# Shaping a nanobody against a CxxC motif-containing protein

Our target is a CxxC motif-containing protein from Eubacteriales.

Target sequence: MKKTDKHQELICIICPRGCRLTAETGPDGKLEISGNSCPRGIEYARQELTAPMRVLTALMRLQNMEKPVSVKTDRPVPKALLFDCAAEIYRTHPAPPVRRGDILIRDLCGTGCNVVATRDAIAGESR

Starting nanobody, numbered sequentially along the chain: DVQLQASGGGSVQAGGSLRLSCVASQNLSNFVLIGWYRQVPGSQRERVALIFNGTPRYAGSVEGRFTISRDNAKNSIYLQMNNLKPEDSAVYYCRAVDDYNYWGQGTQVTVSS

The predicted pose of the binder on its target:
Amino acid sequence: MKKTDKHQELICIICPRGCRLTAETGPDGKLEISGNSCPRGIEYARQELTAPMRVLTALMRLQNMEKPVSVKTDRPVPKALLFDCAAEIYRTHPAPPVRRGDILIRDLCGTGCNVVATRDAIAGESR
Amino acid sequence: DVQLQASGGGSVQAGGSLRLSCVASQNLSNFVLIGWYRQVPGSQRERVALIFNGTPRYAGSVEGRFTISRDNAKNSIYLQMNNLKPEDSAVYYCRAVDDYNYWGQGTQVTVSS
């Protein structure tokens, strides 16, 4: 649905002025960016509108533990893959113990990004 | 809008080879991720081989046997499949990703023992 939208707007975060950028899809299918005060606004808009990237944070279940562990991706993943990435995280159940910084999933969804723990999780501590 | 057309599937004996092709309706450089997935009926679609930021990555079950490649001049993504096994039998889908997900229609690969 969004790919048929010929007119899009966003705020540039690269320029200190916060330029209001306009992106229009030309007859050749290319994005035409305007409203920028510097060339960096063009590049920012292209990346955000064509291939937005996000760090994913989530809660991950561990084997034989009630409390999940908080995790994040160690690099941004494509926004269009967030559902796929979340699904892989939710179906993966590592065994404790887990230490902050441990890689719990390598190469998440084929992106080369890893899922890392943001806190410790140790089985049996709550005796 | 983006169209992906997959082809090259077929039947082959175990140990044989096939080459899958996927033609995109626009320049492949517009995508952050391109690649191949496969699905057996009743199962989830699984990764086979992807190119993300120019780097190919493979599922462990196919590494060393399959090679993903691209031809930017032809807007085409390829999967060379060697030493095929019966467990490689599936519908193979090409995928391209920018701010949206695009899928090909699939092409059947059948490997008989």

Every structure and every effect on binding here comes from computation, not experiment.

## 1. Arg57Tyr/Tyr102Val

Our first mutant, Arg57Tyr/Tyr102Val, shows a large predicted loss in affinity. In the starting design, Arg57 in CDR2 forms a salt bridge with target Asp107 and rests against Thr111 and Gly112, while binder Tyr102 only grazes target Lys3. The mutant cannot be placed reliably. We may suspect the missing positive charge, but the two substitutions are not tested separately.

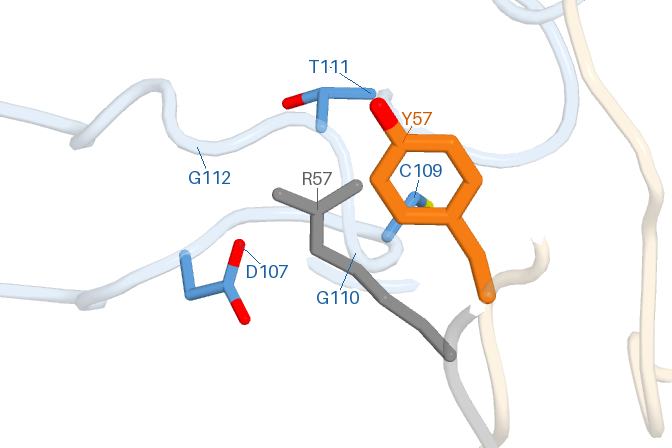
Arg57Tyr, with the old side chain gray, the new one orange, and target residues including Asp107, Thr111 and Gly112 blue. Here and below, any dashes link polar atoms that lie close in one sampled model; the description keeps to bonds found in a majority of the models.

## 2. Phe52Pro

Phe52Pro in the binder is expected to lower affinity sharply. This CDR2 ring lies against target Pro78 and Thr111, and with proline no convincing complex emerges. Proline removes the ring and restricts the backbone, so it may also distort the loop.

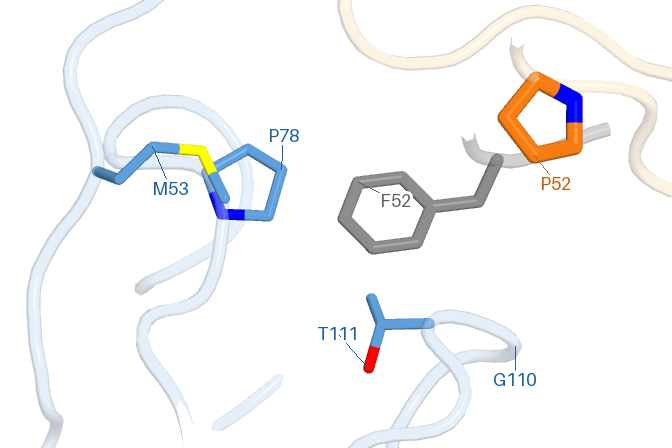
Phe52Pro laid onto the earlier pose, beside target Pro78 and Thr111.

## 3. Phe52Asn/Asp98Leu

Following Phe52Asn/Asp98Leu, the nanobody is predicted to bind about as tightly as the current lead. Asn52 gives up target Pro78 but hydrogen-bonds to the backbone of Gly110 and Thr111. In CDR3, Leu98 loses the salt bridge to target Lys3, and binder Val97 picks up target Leu81, while binder Arg57 and Asp99 shed some packing. Gains and losses may cancel, and we keep the starting design.

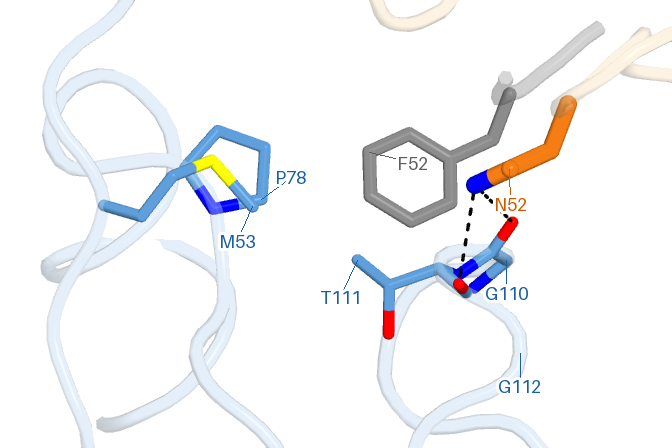
Phe52Asn beside target Pro78, Gly110 and Thr111.

## 4. Val32Glu/Arg95Lys

Under Val32Glu/Arg95Lys, computed affinity drops steeply. Val32 in CDR1 sits against target Ala51 and Pro78, and Arg95 in CDR3 pairs with target Asp84. We have no trustworthy structure for the mutant. Glutamate may be unwelcome on a nonpolar patch, and lysine, though positive, may lack the reach and geometry of arginine.

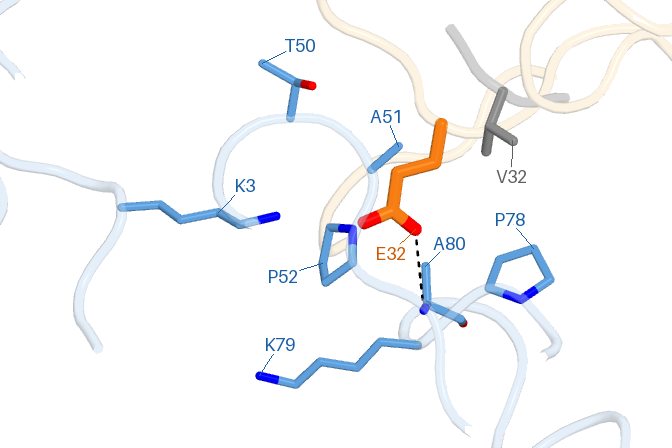
Val32Glu near target Ala51 and Pro78.

## 5. Phe52Leu/Asn101Ala

Modelled against the target, Phe52Leu/Asn101Ala gives a large loss in affinity. Leucine replaces the ring beside target Pro78 and Thr111, while alanine removes the CDR3 amide at a position that hydrogen-bonds to the backbone of target Ala80. Either could matter, and the mutant's placement is too uncertain to tell us more.

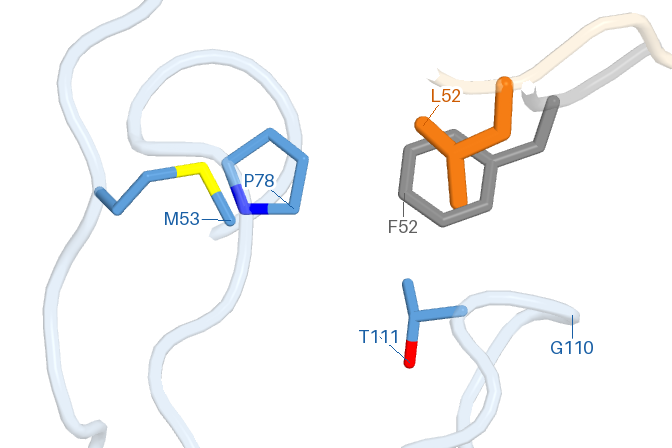
Phe52Leu beside target Pro78 and Thr111.

## 6. Phe52Tyr

Phe52Tyr is expected to leave affinity essentially intact. Tyrosine keeps the ring against target Pro78 and Thr111, so there seems to be room for a hydroxyl. Elsewhere, binder Asp98 trades its salt bridge with target Lys3 for one with Lys2. The current lead stays.

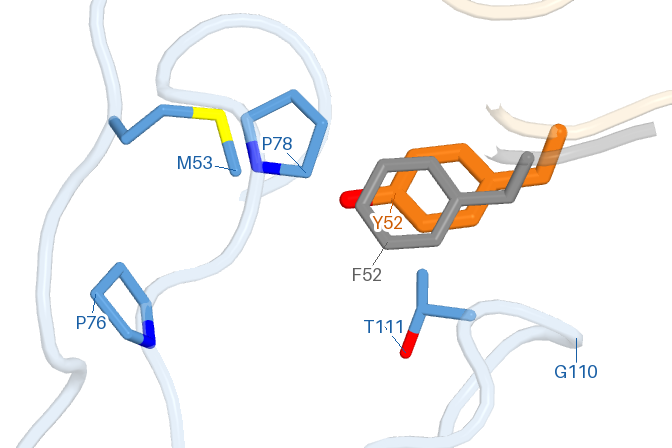
Phe52Tyr among target Met53, Pro78 and Thr111.

## 7. Leu33Phe

Following Leu33Phe, we expect the nanobody to bind less tightly. Leu33 in CDR1 only brushes target Leu81, and the mutant finds no dependable binding arrangement. The larger ring may crowd its neighbours, but the contacts do not show why it fares worse.

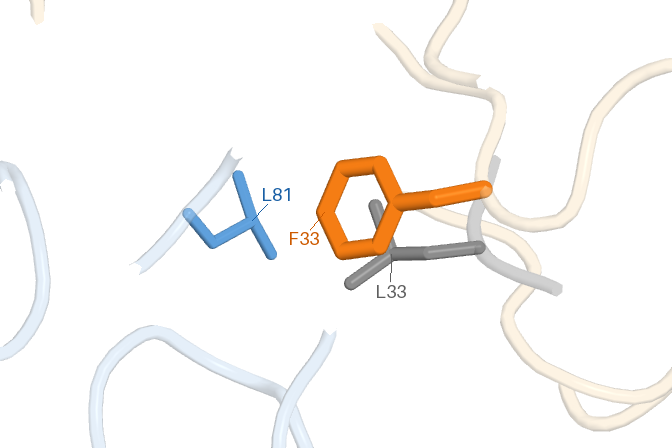
Leu33Phe next to target Leu81.

## 8. Arg95Lys/Asn101Trp

Under Arg95Lys/Asn101Trp, predicted affinity falls a long way. Both positions make polar contacts with one target helix, Arg95 to its Asp84 and Asn101 to its Ala80 backbone, and a bulky indole is a poor mimic of a small amide. No reliable complex is found. Notice that both Lys95 mutants carry a second substitution, so we cannot blame lysine alone.

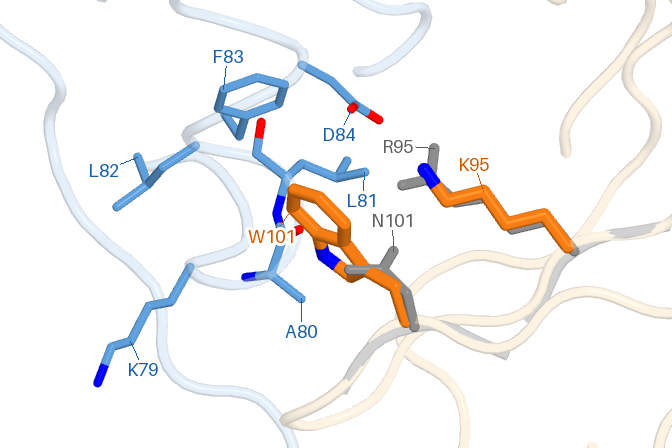
Arg95Lys/Asn101Trp laid onto the earlier pose, near target Ala80 and Asp84.

## 9. Asp98Asn

Mutant Asp98Asn shows a predicted gain in affinity. Aspartate has a salt bridge with target Lys3, whereas asparagine merely skims target Thr50, Ala51 and Ala80, so contacts alone do not explain this. Perhaps a bridge to the end of the chain is worth little, and a neutral amide is easier to draw out of water. This becomes the current lead.

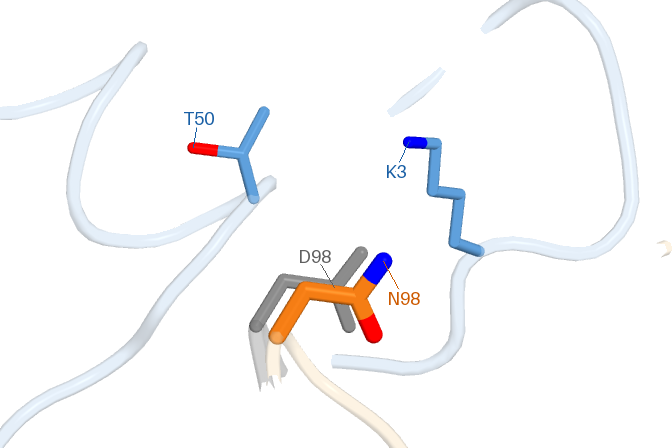
Asp98Asn with target Lys3 and Thr50.

## 10. Asn98Phe/Asp99Glu

Asn98Phe/Asp99Glu is expected to lower affinity greatly. In the current lead, Asp99 makes a backbone-to-backbone hydrogen bond with target Thr50 and leans on Pro52. The mutant cannot be positioned with confidence. A backbone bond needs a close approach, which two larger side chains may prevent.

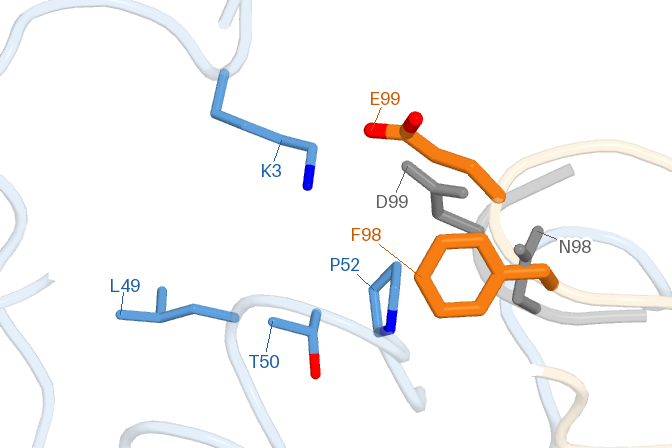
Asn98Phe/Asp99Glu near target Thr50 and Pro52.

## 11. Arg95Ile/Asp99Asn

Following Arg95Ile/Asp99Asn, the nanobody is predicted to bind far less tightly. Isoleucine cannot form the salt bridge to target Asp84, and asparagine removes the charge beside target Thr50 and Pro52. Without a credible structure or separate substitutions, we cannot divide the damage between them.

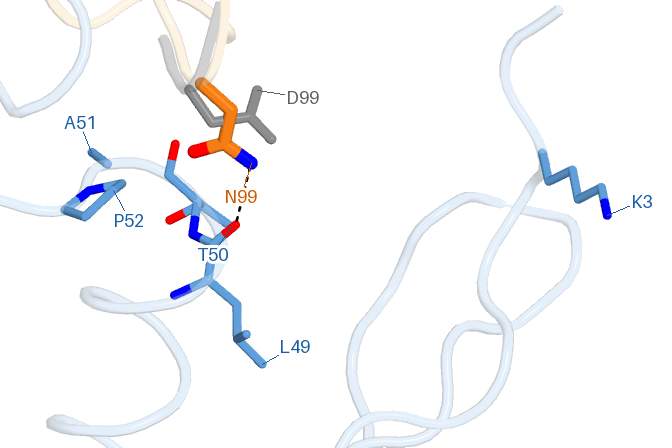
Asp99Asn near target Lys3, Thr50 and Pro52.

## 12. Phe52Tyr/Asn53Phe

Under Phe52Tyr/Asn53Phe, computed affinity goes up. Asn53 in CDR2 has no lasting partner, but Phe53 reaches target Gln47 and Met53, whose flexible nonpolar side chain suits a ring. Binder Leu33 and Val97 also settle against target Leu81, although some contacts go, including a salt bridge from binder Arg47 to target Asp107. Since Tyr52 alone is neutral in the starting design, Phe53 is the likelier contributor. We carry both forward.

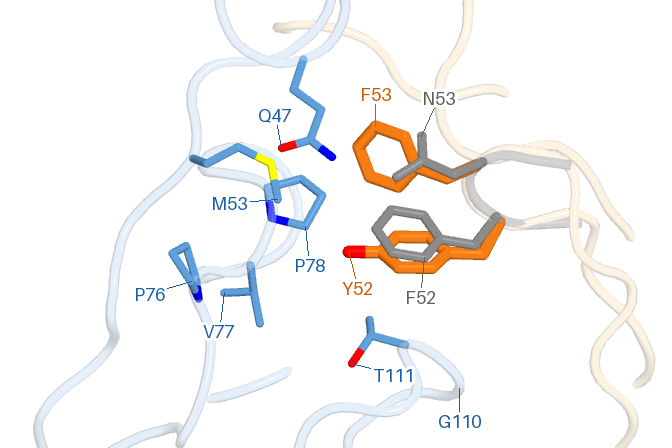
Phe52Tyr/Asn53Phe near target Gln47, Met53 and Pro78, with the old binder laid onto the new pose.

## 13. Val32Ala/Leu33Tyr

For Val32Ala/Leu33Tyr, the prediction is a large loss in affinity. Ala32 touches target Gln47 but lets go of Ala51 and Pro78. Tyr33 keeps target Leu81 and hydrogen-bonds to the Cys109 backbone. Binder Arg47 and Phe53 find new partners, while some packing on target Gly110 and Thr111 disappears. The binder may have shifted, with new contacts failing to repay the old.

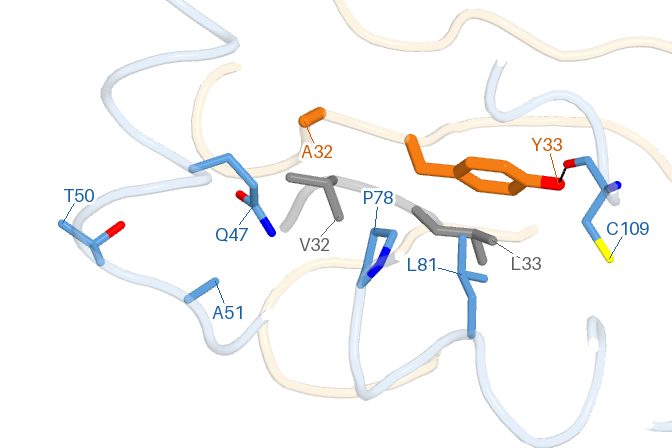
Val32Ala/Leu33Tyr among target Ala51, Pro78, Leu81 and Cys109.

## 14. Val32Tyr

Val32Tyr is expected to lower affinity. Tyrosine still meets target Ala51 and Pro78, but look at the neighbours: binder Phe53, Arg57 and Asp99 lose their packing against target Met53, Thr111 and Pro52, respectively. Arg57 and Asp99 do gain polar contacts, yet the extra bulk seems to disturb the wider fit.

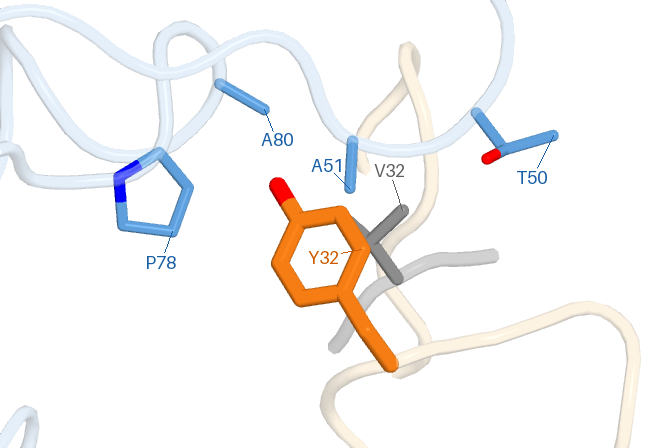
Val32Tyr beside target Ala51 and Pro78.

## 15. Leu50Ile/Tyr100Glu

Following Leu50Ile/Tyr100Glu, the nanobody is predicted to bind more tightly. Leu50 in CDR2 hardly reaches the target loop, whereas Ile50 rests on its Gly110, and binder Arg57 gains a hydrogen bond to that glycine's backbone. Position 100 in CDR3 only grazes target Ala80 either way. A closer fit against the loop is plausible, though neither substitution is isolated. Both join the current lead.

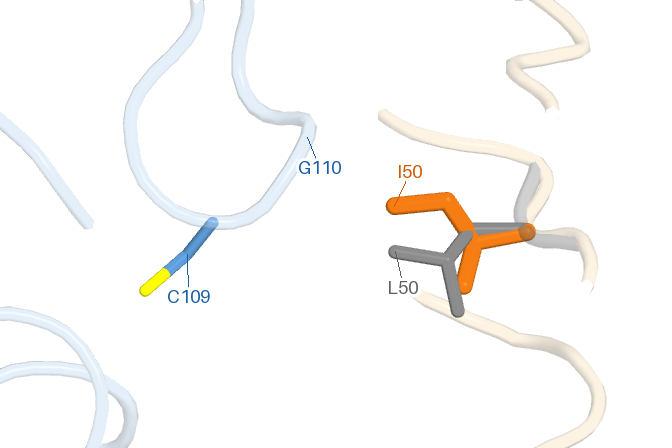
Leu50Ile beside target Cys109 and Gly110, with the old binder laid onto the new pose.

## 16. Leu33Ile/Glu100Asp

Under Leu33Ile/Glu100Asp, modelled affinity falls sharply. Ile33 still meets target Leu81, and Asp100 remains at the fringe of target Ala80. Binder Val97 does lose its hold on Leu81, but that hardly explains so large an effect from two conservative substitutions.

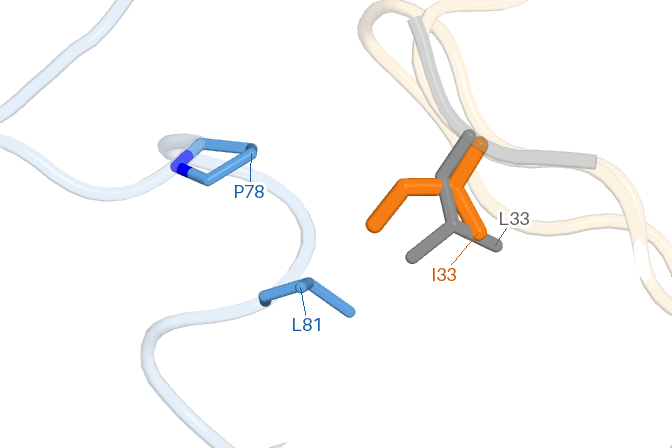
Leu33Ile beside target Pro78 and Leu81.

## 17. Ser29Asn

Mutant Ser29Asn shows essentially no change in predicted affinity. Ser29 in CDR1 makes only glancing contact with target Glu43 and Gln47, and asparagine has no consistent partner, suggesting a peripheral position. Binder Arg57 slips off target Thr111 at no evident cost. We keep the current lead.

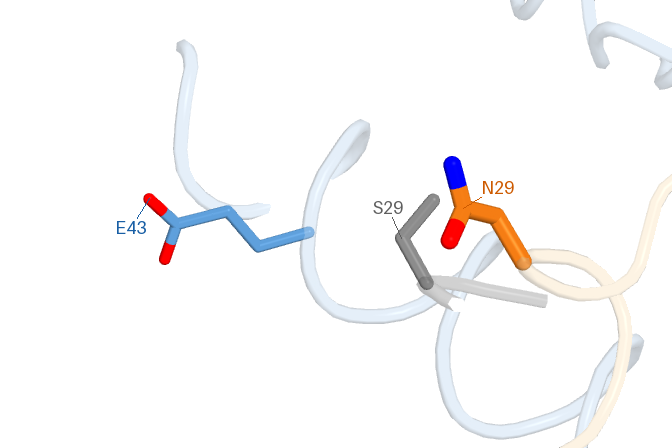
Ser29Asn near target Glu43.

## 18. Phe53Asn/Asn98Asp

Phe53Asn/Asn98Asp is expected to lower affinity. These substitutions restore two starting residues. Asn53 gives up the packing against target Gln47 and Met53, and Asp98 does not recover its salt bridge with target Lys3. This agrees with the earlier gains without telling us each position's share, and we adopt neither reversal.

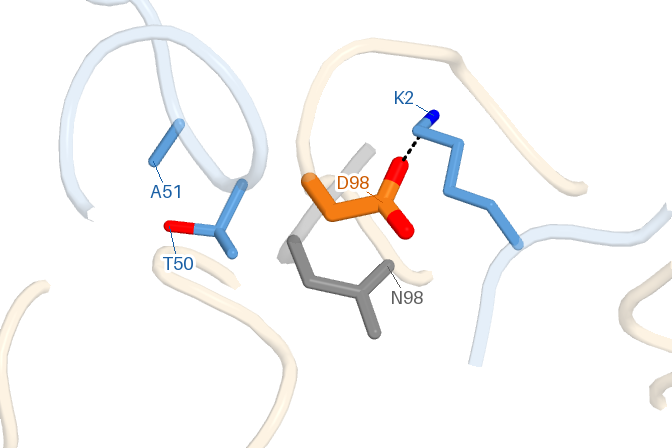
Asn98Asp near target Lys2, Thr50 and Ala51.

## What this target asks of a binder

Our best design, mutant 15, carries Leu50Ile/Phe52Tyr/Asn53Phe/Asp98Asn/Tyr100Glu. Its predicted binding is far better than the starting design's, with moderate confidence in the modelled interface.

Final sequence: DVQLQASGGGSVQAGGSLRLSCVASQNLSNFVLIGWYRQVPGSQRERVAIIYFGTPRYAGSVEGRFTISRDNAKNSIYLQMNNLKPEDSAVYYCRAVNDENYWGQGTQVTVSS

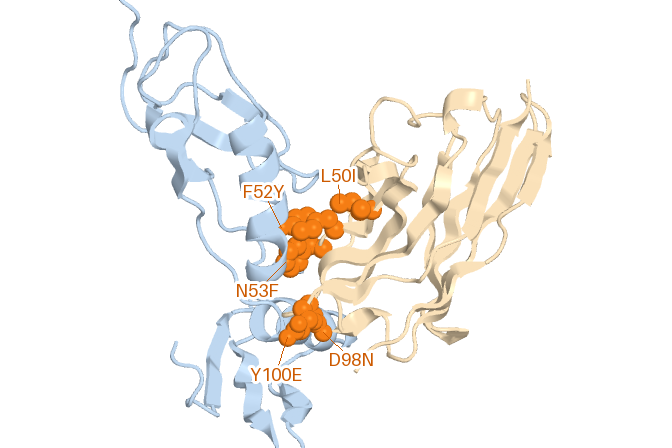
The final complex, with the target pale blue, the binder pale orange and the side chains that differ from the start as orange spheres.

So what do the predictions favor? They favor keeping binder Arg57 and Arg95 opposite target Asp107 and Asp84, and binder Asp99 and Asn101 against the target backbone at Thr50 and Ala80. Every mutant altering these fares much worse, though always with two substitutions at once.

For packing, they favor modest aliphatic side chains: binder Val32 against target Ala51 and Pro78, and binder Leu33 and Val97 against target Leu81. In CDR2, phenylalanine or tyrosine serves at 52, and a ring at 53 reaches target Gln47 and Met53. Neutral Asn98 is preferred to aspartate, and Ile50, against target Gly110, is favored together with Glu100.

They argue against proline at binder position 52, aromatic bulk at 32 or 33, and trading established packing for an extra polar contact near those two CDR1 residues.